The starting design is a 119-residue nanobody (VHH) that sits against a helix of its target, a SUKH superfamily protein from Cytophagales, and reaches the neighbouring strands and loops. Structures and outcomes alike are computed rather than measured, so every effect on binding is a prediction.

Target sequence: MDKTWLEPWGVVSESQKAAIKNQLQAEITLYHPLFEEQLEPIGRSFASDDVLFLREGGKLAVVHLTWSGPGDDEYPLTEFFSTWSEFASKKMALDNLSY

Starting nanobody: QVQLAETGGGLVQPGGARTLSCAASESISSFDAMGWYRQAPGKPRELVAEILDDGTTYYGDSLKGRFTISRDNAANTVNLQMNNLAPEDTALYYCNADRFLRYGIQTYWGQGTQVTVSS

Predicted starting complex, target first:
């Protein structure tokens, strides 16, 4: 499906996906809501460390990567969205307005 | 500080070929990855091709093997050879470069070069 990105959000490249997956794995601990979830990075903010992940069933999560060591049940901070439209209106559009 | 400059755009006939070049203000060997993206009017920006410092390449799904990315260390450029161009390839083509640092991914973009495929 075609997705319309608004700056600073955009598509991730294959090498960016690899780096992001490695870092997510380093930050997610067994207490985190995303532990053992199947996640695919599909976009990122080029103005922050936020990454948009595709979850099962077309659901989405924005993860605020710390680029540091293991987190906990709160870190890395995560925002959940049920649909692309929800992410676009509640996160991406607001980020674009302040960009 | 990092500056990327795309050249090679312009008007081309369907079925034609064109090479885009991206010159960098720093050695291209200092980046972990460089690549090309494109954005057609009314469409999202999409990956065209990417080349890593070890020579590994990736291509976007829609290209049907018509495009080739390569590195020219002597010229300090990353080049995109485009063959058998069609109107759907009309877009603004952007070069980018990445550094994968322990504290994040630094991404740099060029200003873009227009490729227009018209009958």
């Amino acid at each position: 499906m075609d997705k319309t990105w608004l700056e600073p959000w955009g598509v991730v490249s294959e090498s960016q996906k690899a780096a992001i997956k490695n870092q997510l794995q380093a930050e997610i601990t067994l207490y985190h809501p995303l532990f053992e979830e199947q996640l695919e990075p599909i976009g990122r903010s080029f103005a922050s460390d936020d990454v948009l992940f595709l979850r099962e069933g077309g659901k989405l999560a924005v993860v605020h990567l710390t680029w540091s060591g293991p987190g906990d049940d709160e870190y890395p901070l995560t925002e959940f969205f049920s649909t692309w439209s929800e992410f676009a209106s509640k996160k991406m559009a607001l980020d674009n307005l302040s960009y | 500080q990092v500056q990327l400059a795309e050249t090679g755009g312009g008007l081309v006939q369907p079925g034609g070929a064109r090479t885009l070049s991206c010159a960098a203000s720093e050695s291209i060997s200092s980046f972990d990855a460089m690549g090309w993206y494109r954005q057609a009017p009314g469409k999202p920006r999409e990956l065209v091709a990417e080349i890593l410092d070890d020579g590994t390449t990736y291509y976007g799904d829609s290209l049907k093997g018509r495009f080739t990315i390569s590195r020219d260390n002597a010229a300090n450029t990353v080049n995109l050879q485009m063959n058998n161009l069609a109107p759907e390839d009309t877009a603004l083509y952007y070069c980018n470069a990445d550094r994968f640092l322990r504290y994040g991914i630094q991404t740099y973009w060029g200003q873009g070069t227009q490729v227009t495929v018209s009958s």

Numbering runs sequentially along each chain, not by an antibody scheme. In the binder's CDR2, E50 hydrogen-bonds to target S13 and S15, while L52 and Y58 rest against target S15 and E14, respectively. In CDR3, D98 and F100 face the helix around target Q16, I105 lies against target Q16, I20, R44 and W67, and T107 meets target R44 and F46. Framework residues Y37, P44 and W109 also touch the target.

What is the predicted binding consequence of Y58H, N96I and D98L together? Enhanced binding. H58 packs against target E14 as the tyrosine did, and position 96 trades a faint contact with target Q16 for one with F46. L98 stays against target Q16 but gives up the aspartate's hydrogen bond to it. Binder Y37 now hydrogen-bonds to Q16 and the backbone of target V11 instead of packing against V11. Binder P44 also reaches target W5, while I105 leaves Q16. Leucine may suit this spot because Q16 finds another polar partner, though no substitution can be credited alone. All three carry forward into the running best.

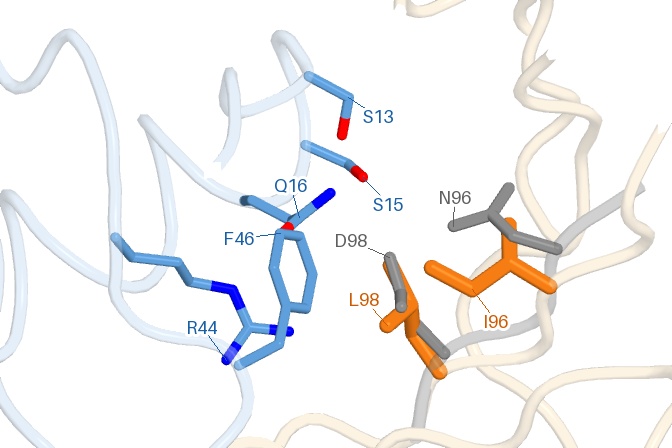
D98L and N96I are shown near target Q16 and F46, with old side chains gray, new ones orange and target residues blue. Here and below, any dashes link polar atoms that lie close in one sampled model; the text counts only contacts that most of the models share.

Is predicted binding better after L52V, F100Y and Y103N, or not? Better, yes. Y100 keeps the ring's packing against target S15, Q16 and A19, and adds hydrogen bonds to S15 and the Q16 backbone. The shorter V52 only grazes target S15, where leucine packed, and position 103 remains at the fringe of target W67. The new hydroxyl is a plausible source of the gain, although it is not tested alone. This candidate becomes the running best.

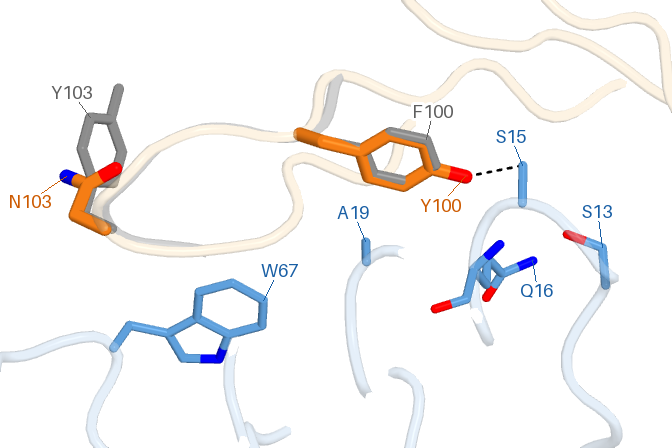
F100Y and Y103N are shown with target S15, Q16, A19 and W67.

Is the H58Y, Y100F and T107D candidate predicted to be affinity-enhancing, affinity-reducing or neutral? Affinity-reducing. Position 58 still meets target E14, but F100 loses the hydrogen bonds to target S15 and Q16, and binder E50 stops packing against target S13. D107 forms a salt bridge with target R44 in place of threonine's hydrogen bond and loses contact with target F46. The charge pair apparently cannot repay these losses, and the running best stands.

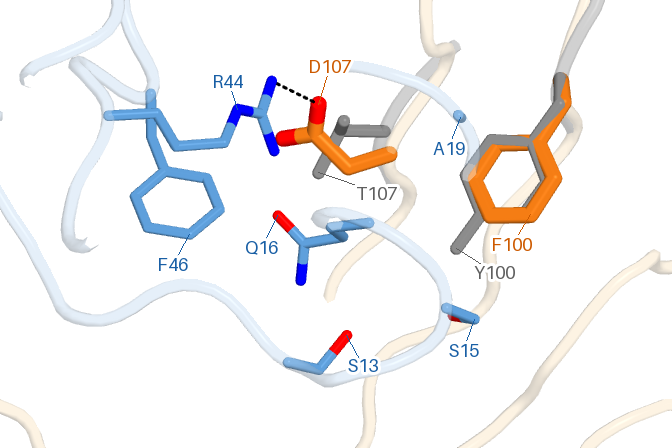
Y100F and T107D are shown with target S15, Q16, R44 and F46.

Would Y100D, R102K and T107F strengthen the binder's grip? No, the predicted grip is far weaker. The candidate has no reliable placement, so its contacts are unknown. In the running best, R102 only brushes target W67, whereas Y100 covers the helix and T107 hydrogen-bonds to target R44. Removing the ring at 100 or crowding position 107 could each be costly. None is kept.

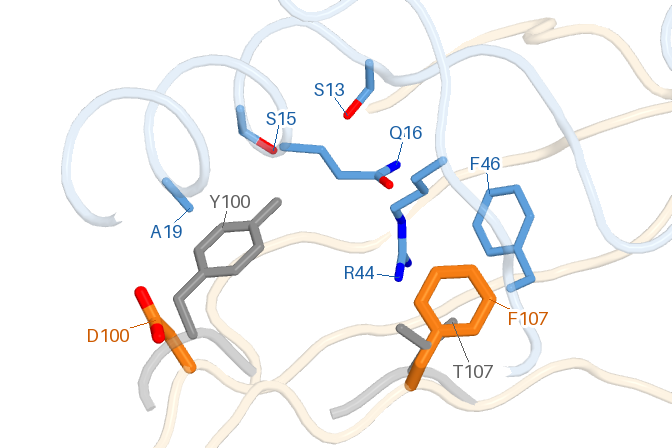
Y100D and T107F are laid onto the earlier design's pose beside target S15, Q16, R44 and F46.

Do E50K, V52H and Y100F strengthen the binder's hold? No, predicted binding gets far weaker, and no dependable complex emerges. E50 had hydrogen-bonded to target S13 and S15, including the S15 backbone, and lysine cannot accept hydrogen bonds as a carboxylate does. With added bulk at 52 and the hydroxyl gone from 100, all three substitutions may disturb the surroundings of S15. They are dropped.

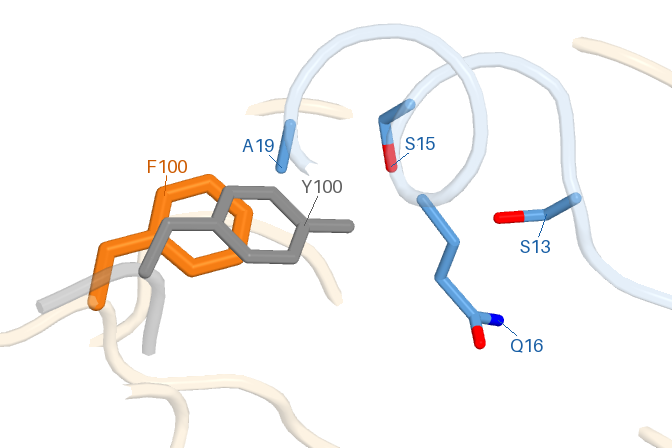
Y100F is laid onto the earlier design's pose beside target S13, S15, Q16 and A19.

What do E50D, L101F and N103R do to predicted binding? They reduce it greatly, leaving the binder's position uncertain. L101 and N103 had only skimmed target W67. Aspartate keeps the charge of E50 but is shorter, so it may fail to reach target S13 and S15, though the larger CDR3 side chains could also be responsible. The running best is unchanged.

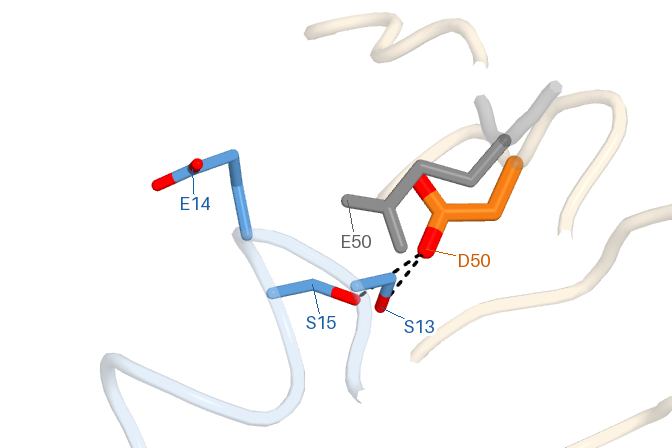
E50D is shown with target S13, E14 and S15.

Is predicted binding better after H58F alone? No, it is far worse. Histidine lay against target E14, but the binder now shifts, placing F58 against target T83, S85, E86 and K90, and binder Y37 loses a contact with target F46. A ring with a polar group, such as histidine or the original tyrosine, may suit the acidic E14 better than a wholly nonpolar one. H58 stays.

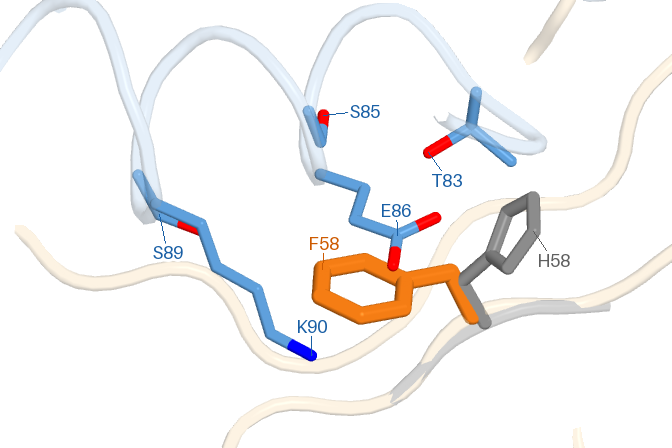
H58F is shown near target T83, S85, E86 and K90, with the old binder laid onto the new pose.

Do V52L, H58Y and Y100F enhance predicted affinity, reduce it or leave it alone? They reduce it. Each restores a starting residue. L52 regains its packing against target S15 and Y58 keeps contact with target E14, but F100 cannot hydrogen-bond to the helix. Binder Y37 and E50 also lose packing against target F46 and S13, respectively. Fuller contact at 52 seems insufficient compensation, and the candidate is set aside.

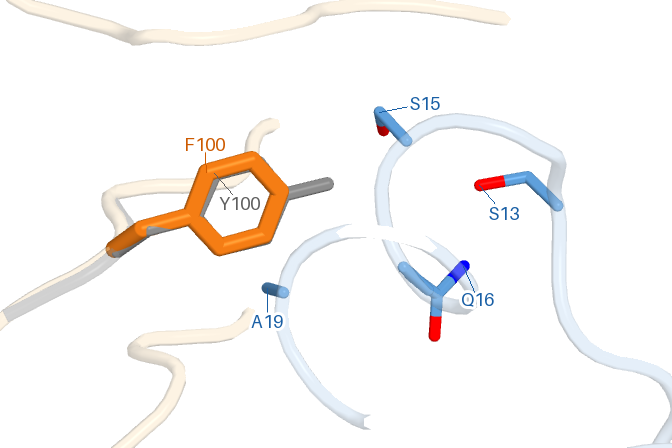
Y100F is shown with target S13, S15, Q16 and A19.

Would E50Q, I96F and L98V tighten the grip on the target? No, the computed grip weakens sharply, with no trustworthy pose. Glutamine removes the charge facing target S13 and S15, phenylalanine adds bulk where I96 just reached target F46, and valine shortens the side chain against target Q16. Any of these could matter, and none carries forward.

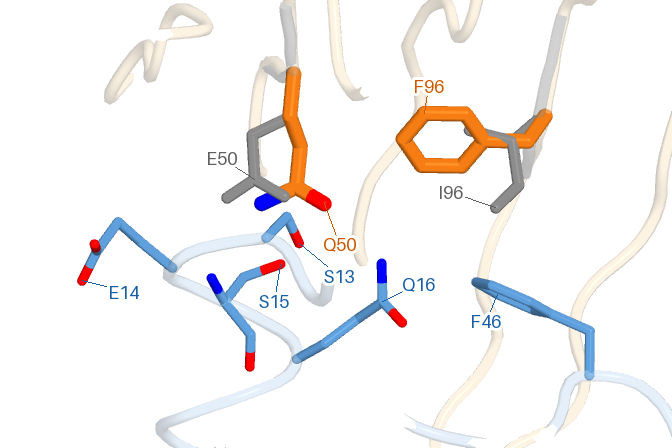
E50Q and I96F are laid onto the earlier design's pose beside target S13, S15, Q16 and F46.

Do H58Y, L98D and T107D help the binder hold on? No, predicted binding is far weaker, and the new contacts cannot be read with confidence. The replaced residues met target E14, Q16, R44 and F46. Y58 and D98 were compatible with the starting pose, and Y58 and D107 with an earlier candidate's, so the trouble may lie in burying both carboxylates together. The running best stands.

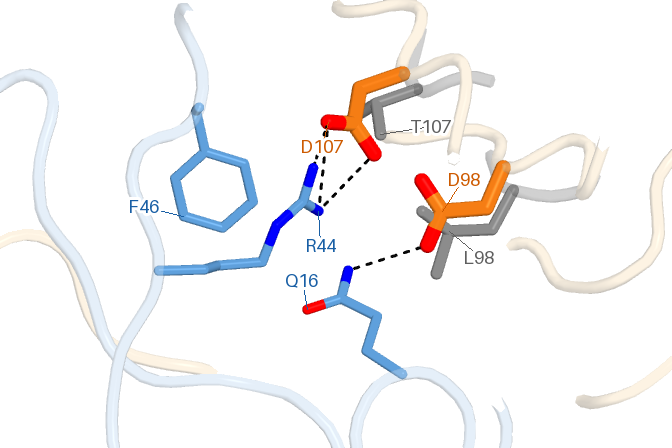
T107D and L98D are shown with target Q16, R44 and F46.

What is the predicted consequence of I105V? Greatly reduced binding, with no settled placement on the target. I105 packs against target I20 and W67, and valine is similarly branched but one carbon smaller. Such a large effect from a lone substitution suggests that this hydrophobic patch needs to be filled closely. Isoleucine is retained.

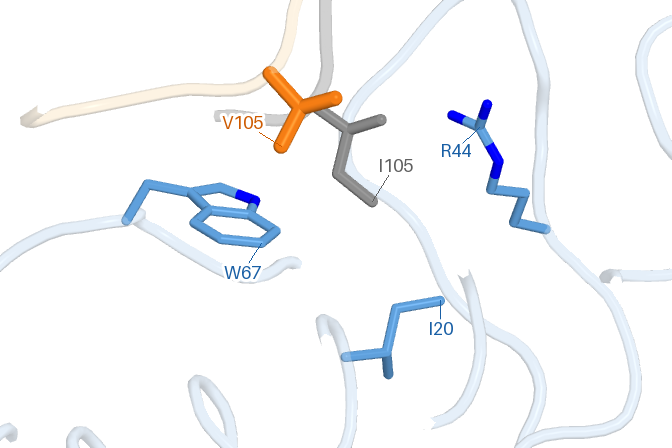
I105V is laid onto the earlier design's pose beside target I20, R44 and W67.

Is binding expected to be better after H58N, R102I and I105E? No, it is predicted to be far worse, and no convincing pose is found. The candidate removes the ring against target E14, alters a marginal contact with target W67, and puts a charge where I105 met target I20 and W67. That charge is a likely liability, though its share cannot be separated. All three are discarded.

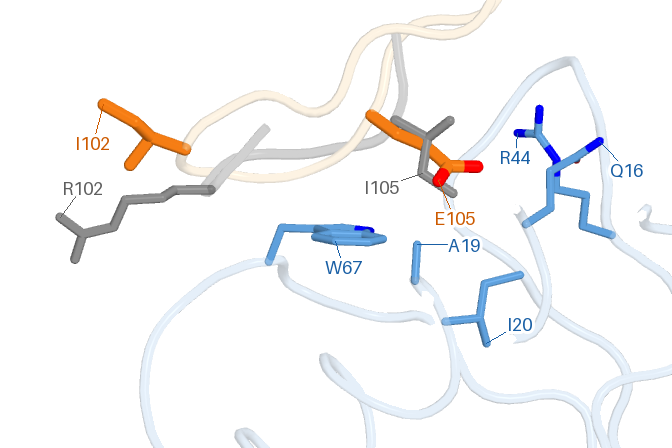
R102I and I105E are laid onto the earlier design's pose beside target I20, R44 and W67.

Is Q106H predicted to be affinity-enhancing, affinity-reducing or neutral? Affinity-enhancing. Neither glutamine nor histidine at this CDR3 position makes a steady contact with the target, so the contacts do not explain the gain. H106 joins the running best.

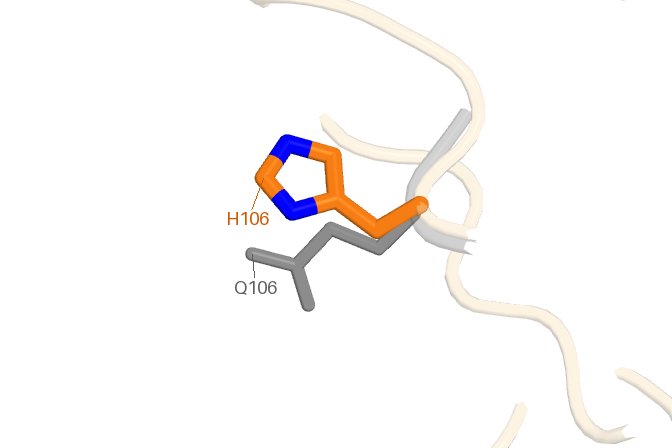
Q106H is shown with no target residue close enough to be drawn.

Would I105V strengthen the grip with H106 beside it? No, the predicted grip is again far weaker, and the binder cannot be reliably placed. In the running best, I105 rests against target I20, R44 and W67. The same result with either neighbour supports the inference that valine is too small, and I105 stays.

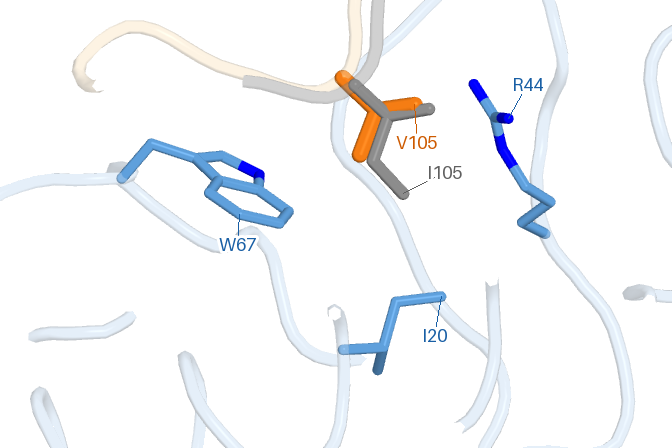
I105V is shown with target I20, R44 and W67.

Does T107A strengthen the binder's hold? No, modelled binding gets far weaker. Alanine still touches target F46 but lacks the hydroxyl that hydrogen-bonded to target R44. Binder I105 gains contact with target A19 and a backbone hydrogen bond to R44, yet these do not rescue the candidate. Threonine's hydrogen bond therefore appears important, and T107 is kept.

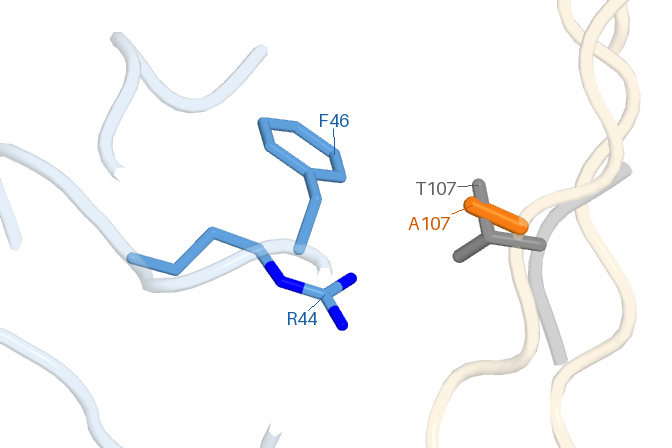
T107A is shown with target R44 and F46.

How does I105M affect predicted binding? It reduces it, though less severely than valine. Methionine keeps the contacts with target I20, R44 and W67, and its backbone gains a hydrogen bond to target D49, while binder Y100 loses packing against target Q16. A long, flexible side chain may cover the patch without fitting as snugly as isoleucine. The running best is unchanged.

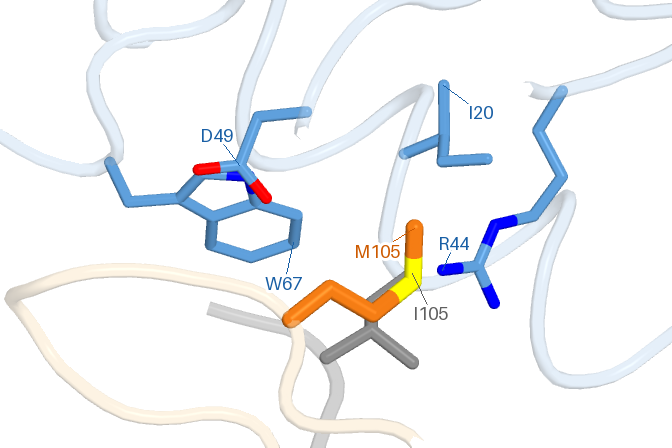
I105M is shown with target I20, R44, D49 and W67.

Is predicted binding better after L98I, Y100F and L101I, or not? No, it is far worse. I98 still meets target Q16, and position 101 still only grazes target W67. F100 keeps its packing but loses the hydrogen bonds to target S15 and Q16. Some other candidates with Y100F suffer less, so altered branching at 98 or 101 may add a cost that the contacts do not reveal. None is kept.

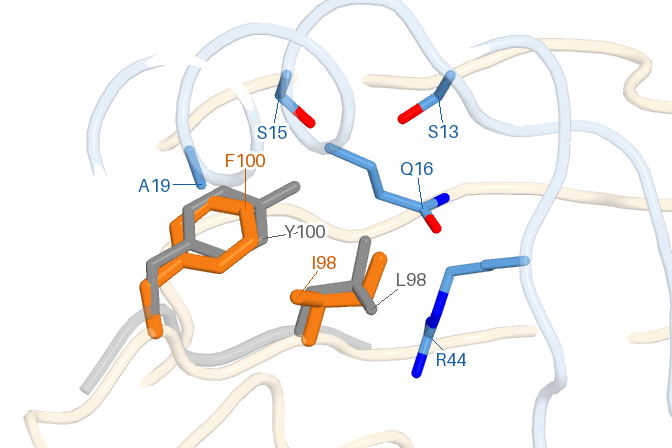
Y100F and L98I are shown with target S15, Q16, A19 and R44.

The best design overall carries L52V, Y58H, N96I, D98L, F100Y, Y103N and Q106H. It is predicted to bind far better than the start, with a confidently modelled interface.

Final nanobody: QVQLAETGGGLVQPGGARTLSCAASESISSFDAMGWYRQAPGKPRELVAEIVDDGTTHYGDSLKGRFTISRDNAANTVNLQMNNLAPEDTALYYCIALRYLRNGIHTYWGQGTQVTVSS

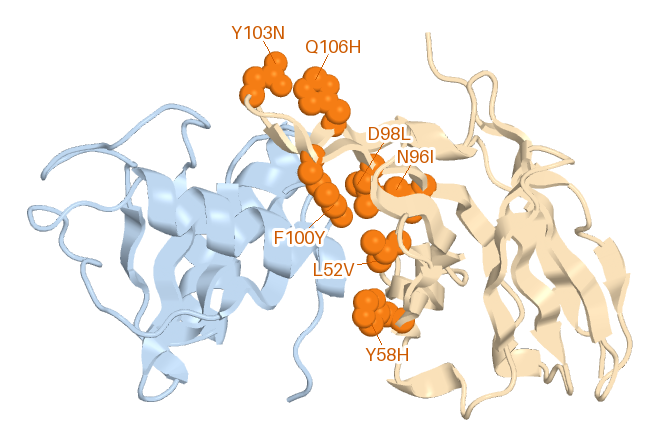
The whole final complex is shown with the target pale blue, the binder pale orange and side chains that differ from the start as orange spheres.

Against this target, the predictions favor hydrogen bonds around S13, S15 and Q16, backed by closely fitted packing. On the binder, that means glutamate at 50 for the serines, tyrosine at 100 to both cover and bond to the helix, histidine at 58 beside target E14, and leucine at 98 against target Q16. The preferences at 50, 98 and 100 rest on combined substitutions and are less certain. Single substitutions support isoleucine at 105 against target I20, R44 and W67, threonine at 107 beside target R44 and F46, and, for no evident reason, histidine at 106. The framework contributes too, although it is never varied: binder Y37 bonds to target V11 and Q16, R45 pairs with target E7, and W109 lies against target F46.

The predictions disfavor phenylalanine at 58, a smaller or more flexible side chain at 105, and loss of the hydroxyl at 107. Every candidate that replaces E50 or Y100, or introduces an acidic residue at 98, 105 or 107, also fares worse, always alongside other changes.